Target, an XRE family transcriptional regulator from Jeotgalibacillus: MTREELMELIAGKMKLIRTEANYTQDRMAHVIGVSKKTLVQIEKGRVLPNWTTVVTVCALFREQEILMNLVGGDALEIAELLAREEIDHRKEKTLGGKIWWAEIKIESDIKLQRNLISKHFRIIDDEQYRLFSTFNEQEAKARFDELVQLQRDILS

Starting design, a 64-residue minibinder: SLRIMLVSRYLLKNGKSDEAAEYLKQNAPDVYDKVIAKYKKQNGADEEVPDDAIVELALVVLKQ

Backbone model:
Amino acid sequence: MTREELMELIAGKMKLIRTEANYTQDRMAHVIGVSKKTLVQIEKGRVLPNWTTVVTVCALFREQEILMNLVGGDALEIAELLAREEIDHRKEKTLGGKIWWAEIKIESDIKLQRNLISKHFRIIDDEQYRLFSTFNEQEAKARFDELVQLQRDILS
Amino acid sequence: SLRIMLVSRYLLKNGKSDEAAEYLKQNAPDVYDKVIAKYKKQNGADEEVPDDAIVELALVVLKQ
């Protein structure tokens, strides 16, 4: 997934994301920091939201069902990964259910998963905390082996 | 119910949003009416509600 693809996805669902939240166009424009005119043009398909608007929607509406179904879970994680290229620290408990993730490897209590929609990889622990995320399969597999070895060293 | 959710999602995913909306009208009329009212409240009473919008909003309500 690219930034442009995410911008297009968000633009196409902007009206429904707003409707799920029970917002008028005036309210939504205020919440996401755009003019009402800009929001109307986005919802009509006449303009794409800029990147800052996309990130704002992902951050503020990350728990909305329409947005979660659109991107395959946590929209803020997707935006963060597209901005930073990787996420490499235990930061926050994951959002959403198993339906968006294929399990690639499980070792000890660490899981390597691939998102069925965004196609990115993540590593989670047994408490469902994200340990690492990337779009690069080789990085994901290398980091998985490293974390598994680290856990074995701690337990021994 | 879970069956209503699964049938509606299947029809939507296969490009049959008109069939999904009709299925919801017949099998969950309270949800169907609720999401039409919600859409019109936020978008205008004279707005035609697209079938795919009805189905996507109904799936949100049914999951809750």
């Amino acid at each position: 997934m690219t930034r442009e693809e995410l911008m297009e996805l968000i633009a196409g669902k902007m009206k429904l994301i707003r409707t799920e939240a029970n917002y008028t166009q005036d309210r939504m424009a205020h919440v996401i920091g755009v003019s009402k005119k800009t929001l109307v043009q986005i919802e009509k398909g006449r303009v794409l939201p800029n990147w800052t608007t996309v990130v704002t929607v992902c951050a503020l509406f990350r728990e909305q069902e329409i947005l979660m179904n659109l991107v395959g879970g946590d929209a803020l994680e997707i935006a963060e990964l597209l901005a930073r290229e990787e996420i490499d620290h235990r930061k926050e408990k994951t959002l959403g259910g198993k339906i968006w993730w294929a399990e690639i490897k499980i070792e000890s209590d660490i899981k390597l998963q691939r998102n069925l929609i965004s196609k990115h990889f993540r590593i989670i622990d047994d408490e469902q905390y994200r340990l690492f995320s990337t779009f690069n399969e080789q990085e994901a597999k290398a980091r998985f082996d490293e974390l598994v070895q680290l856990q074995r060293d701690i337990l021994s | 119910s879970l069956r209503i959710m699964l049938v509606s999602r299947y029809l939507l995913k296969n490009g049959k949003s008109d069939e999904a909306a009709e299925y919801l009208k017949q099998n969950a009329p309270d949800v169907y009416d609720k999401v039409i009212a919600k859409y019109k409240k936020q978008n205008g009473a004279d707005e035609e509600v697209p079938d795919d919008a009805i189905v996507e909003l109904a799936l949100v309500v049914l999951k809750q």

The site is mostly helical. Binder helix 4 lies against target K13, L16, T19, E20, E65 and I66, while helix 3 runs past target K15, L16 and R18 to the loop around N22 and T24. All structures and binding effects here are computed, not measured. Each variant changes the binder and is compared with the incumbent, the best design so far.

## Variant 1: L57W+K63Y

Binder L57 rests against target L16, T19 and E20, and K63 forms a salt bridge with target E65. Relative to the starting design, L57W+K63Y makes the predicted interaction much weaker. No reliable pose emerges. Crowding by tryptophan or loss of the charge pair could be responsible.

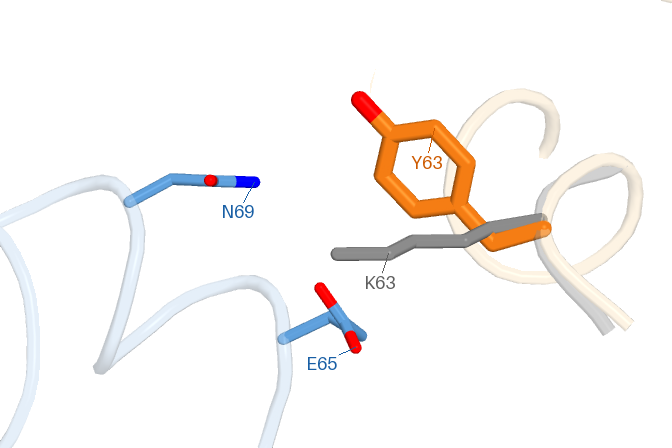
K63Y near target E65 and N69, overlaid on the earlier pose, with the old side chain gray, the new one orange and target residues blue. Throughout, dashed lines are the polar contacts of just the one model drawn; the text counts only contacts that most of the models share.

## Variant 2: V7I+E56I

Binder V7 has no lasting target contact, while E56 pairs with target K13 and touches L16. The predicted call on V7I+E56I: much better, making this the incumbent.

I7 stays out of contact, but I56 nestles among target L16, E65, I66 and N69. Binder R9 now pairs with target E65, L12 reaches N69 and Q42 meets T19, while K38 leaves E20 and Y39 eases off K15. Isoleucine plausibly suits the hydrophobic L16 and I66 better than an acid that also lies near E65, though neither change is tested alone.

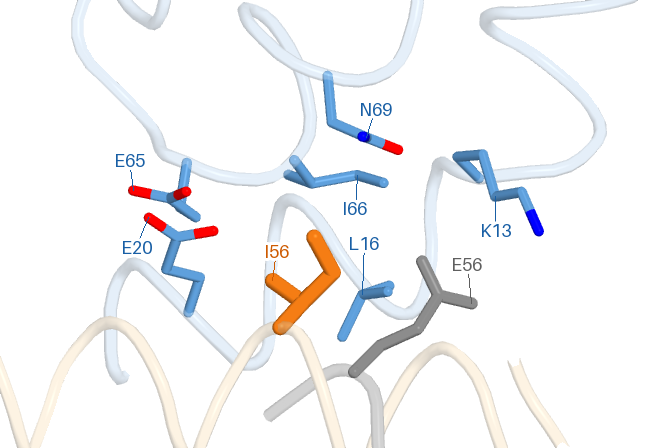
E56I among target K13, L16, E65, I66 and N69.

## Variant 3: Y39R+L57F

Binder Y39 only grazes target K15 and T19, and L57 sits against L16, T19 and E20. This variant's predicted affinity sinks far below the incumbent's. The binder cannot be placed with confidence. Arginine may be repelled by target K15, or phenylalanine may fit poorly.

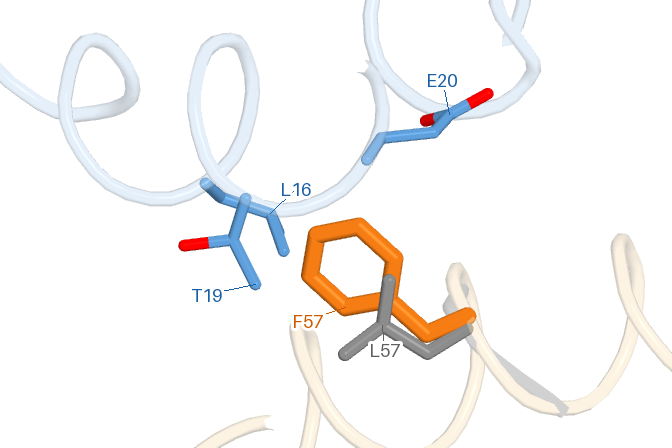
L57F by target L16, T19 and E20, overlaid on the earlier pose.

## Variant 4: L12A

Binder L12, on helix 1, leans on target N69. With L12A, the modelled hold on the target loosens sharply, and the pose becomes uncertain. Alanine is probably too short to reach N69, and may also support the binder's own fold less well.

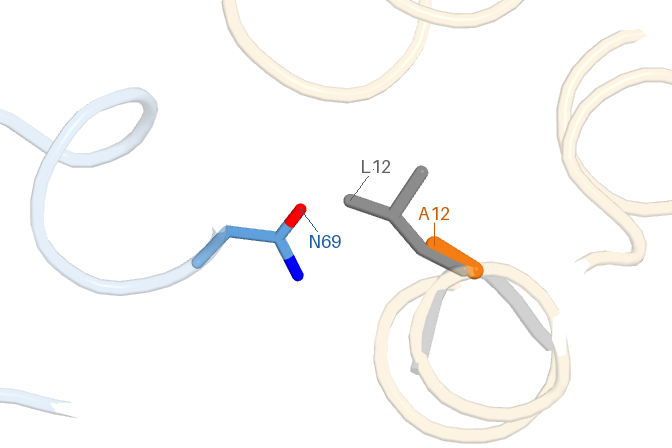
L12A near target N69, overlaid on the earlier pose.

## Variant 5: L57A

Binder L57 covers target L16, T19 and E20. With L57A, the binder is expected to bind far less avidly. No dependable pose is found, likely because trimming leucine to a methyl group leaves a gap in the middle of the interface.

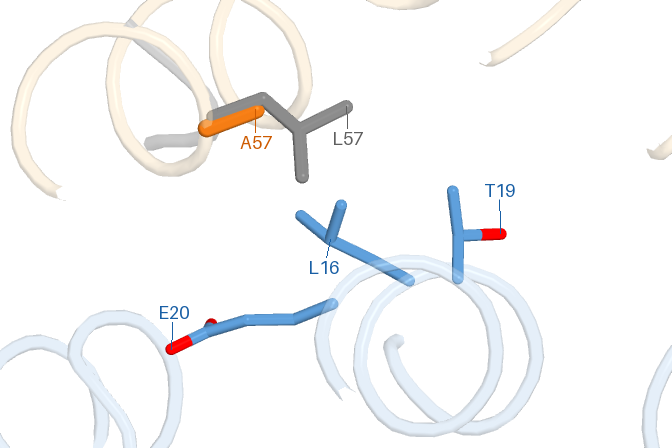
L57A by target L16, T19 and E20, overlaid on the earlier pose.

## Variant 6: L12T+N43D

Binder L12 touches target N69, while N43 lies against K15 and hydrogen-bonds to R18 and T19. Bottom line on L12T+N43D: much poorer predicted binding, with no settled pose. Threonine has less nonpolar reach than leucine, and aspartate lacks asparagine's side-chain hydrogen-bond donor. Either could matter.

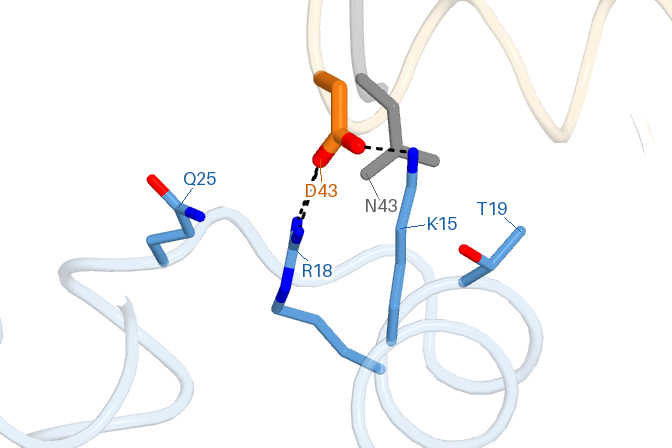
N43D among target K15, R18 and T19.

## Variant 7: L12A+A53V

Binder L12 meets target N69, and A53 touches L16. Relative to the incumbent, L12A+A53V makes the computed interaction much weaker, leaving the pose unresolved. L12A does this by itself, so all that can be said of valine is that it offers no rescue.

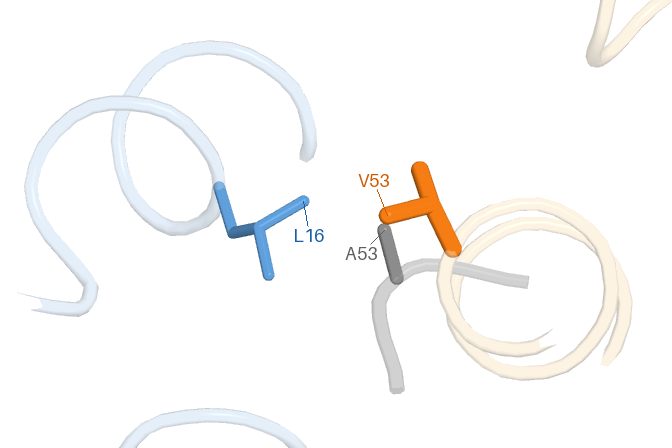
A53V beside target L16.

## Variant 8: R9F

Binder R9 forms a salt bridge with target E65. The predicted call on R9F: much worse.

F9 finds no stable contact. Binder L12 loses target N69, Q42 loses T19 and D52 loses its salt bridge to K13, while K38 returns to E20 and Y39 to K15. This partial return to the starting arrangement suggests that arginine anchors helix 1.

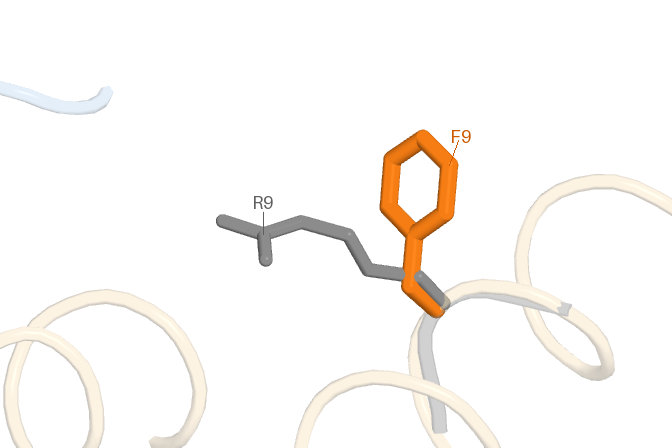
R9F, with the old binder overlaid on the new pose and no target residue near enough to draw.

## Variant 9: D52E+L59Q

Binder D52 pairs with target K13, and L59 rests on E65. The affinity of D52E+L59Q is predicted to fall far below the incumbent's. Both new side chains keep their partners, although binder L12 slips off target N69. The contacts do little to explain so large a drop.

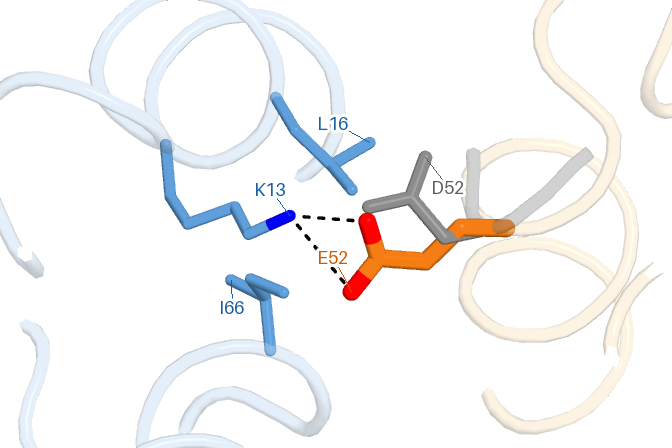
D52E near target K13, L16 and I66.

## Variant 10: K63Y

Binder K63 makes a salt bridge with target E65. With K63Y alone, the predicted hold loosens greatly. Y63 has no persistent target contact, which suggests that this position needs a positive charge to engage the glutamate.

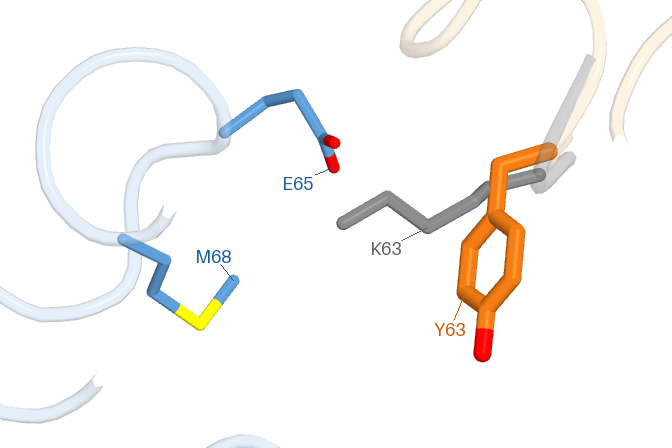
K63Y near target E65 and M68.

## Variant 11: Q42F

Binder Q42 touches target T19 and N22 and hydrogen-bonds to the backbone of Y23. With Q42F, the binder is expected to bind more avidly, and this variant becomes the incumbent.

F42 lies against target N22 and Y23, and its backbone hydrogen-bonds to R18. A broad, rigid ring probably covers this loop well enough to outweigh glutamine's lost hydrogen bond.

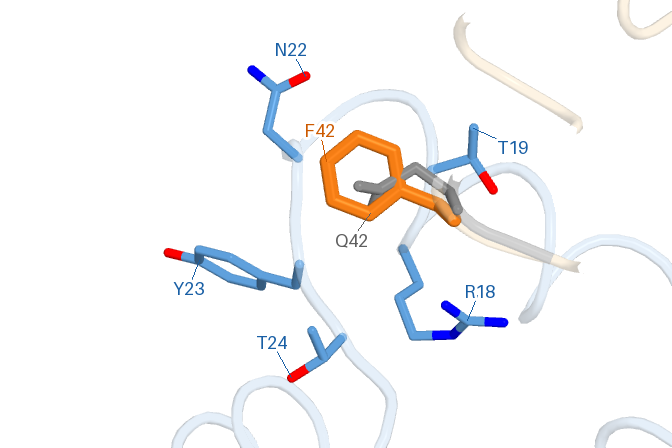
Q42F beside target R18, N22 and Y23.

## Variant 12: Y39F+F42Y

Binder Y39 brushes target K15 and T19, while F42 contacts R18, N22 and Y23. Bottom line on Y39F+F42Y: predicted binding is essentially unaffected, so the incumbent stays.

F39 remains peripheral. Y42 keeps the same partners and adds a hydrogen bond to the backbone of target N22. The rings seem to matter more than the hydroxyls, though the two changes could offset each other.

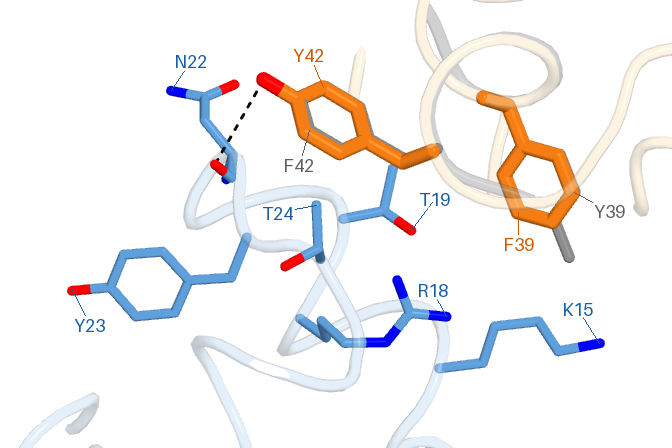
Y39F+F42Y near target K15, T19, N22 and Y23.

## Variant 13: F42N

Binder F42 covers target N22 and Y23, with a backbone hydrogen bond to R18. Relative to the incumbent, F42N makes the modelled interaction much weaker.

N42 keeps the backbone bond and hydrogen-bonds to target N22, but the packing on the loop disappears, as does binder K38's bond to N22. A small amide apparently cannot replace an aromatic surface.

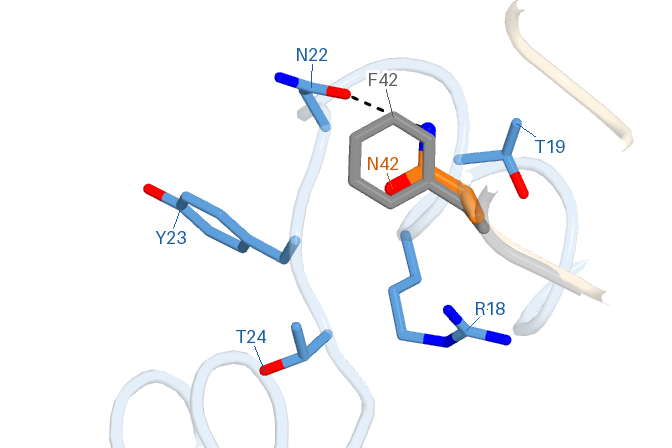
F42N beside target R18, N22 and Y23.

## Variant 14: K38L+N43S

Binder K38 hydrogen-bonds to target N22, while N43 touches K15 and bonds to R18 and T19. The predicted call on K38L+N43S: much worse, with no trustworthy pose. Leucine's side chain cannot hydrogen-bond and serine may be too short to bridge R18 and T19, but their effects cannot be separated.

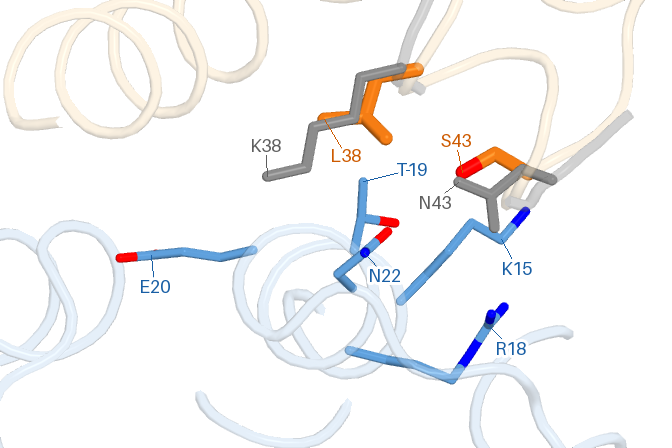
K38L+N43S near target K15, R18, T19 and N22.

## Variant 15: L12I+L57N

Binder L12 contacts target N69, and L57 contacts L16, T19 and E20. This variant's computed affinity drops far below the incumbent's, and its placement is uncertain. Asparagine may be too polar beside target L16, and isoleucine's different branching could also contribute.

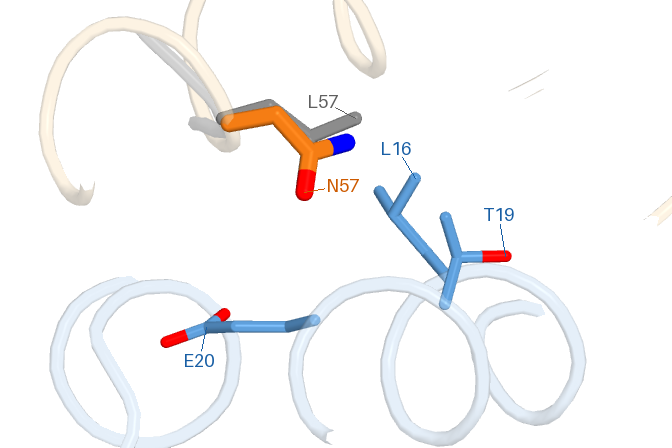
L57N by target L16, T19 and E20.

## Variant 16: L12I+V60I

Binder L12 rests on target N69, and V60 on E20. With L12I+V60I, the predicted hold loosens markedly.

I60 extends to target E65 and I66, binder Y39 gains K15 and L16, and F42 gains T24. However, I12 loses contact, the salt bridges of binder R9 and D52 break, and binder K13 loses its hydrogen bond to the backbone of target I99. One or both changes probably tip helix 1 away, at a cost the added packing does not repay.

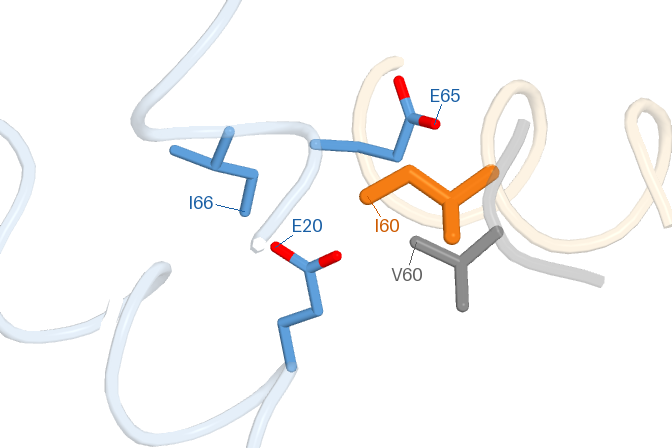
V60I among target E20, E65 and I66.

## What the target wants

The best design carries V7I+E56I+Q42F. It has a confidently modelled interface and is predicted to bind far better than the starting design.

Final sequence: SLRIMLISRYLLKNGKSDEAAEYLKQNAPDVYDKVIAKYKKFNGADEEVPDDAIVILALVVLKQ

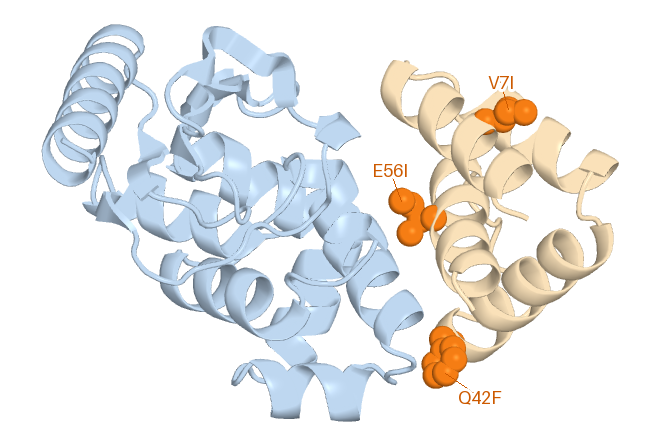
The final complex, with the target pale blue, the binder pale orange and the side chains that differ from the start as orange spheres.

The predictions favor an aliphatic center on binder helix 4, with I56 against target L16 and I66 and L57 across L16, T19 and E20. Around it they favor complementary charges: binder R9 and K63 with target E65, D52 with target K13, and E47, which is never varied, with target K15. Binder position 42 prefers an aromatic ring against target N22 and Y23, and position 12 does best with leucine against target N69. Binder K38 and N43 supply hydrogen bonds that look worth keeping, though they are only changed alongside other residues.

The predictions argue against shrinking binder L12 or L57, swapping R9 or K63 for an aromatic residue, and putting a small polar side chain at 42. Other replacements at 12 and 57 also fare badly, but only in pairs. Extra contacts are no guarantee of better predicted binding, especially when the surrounding salt bridges are lost.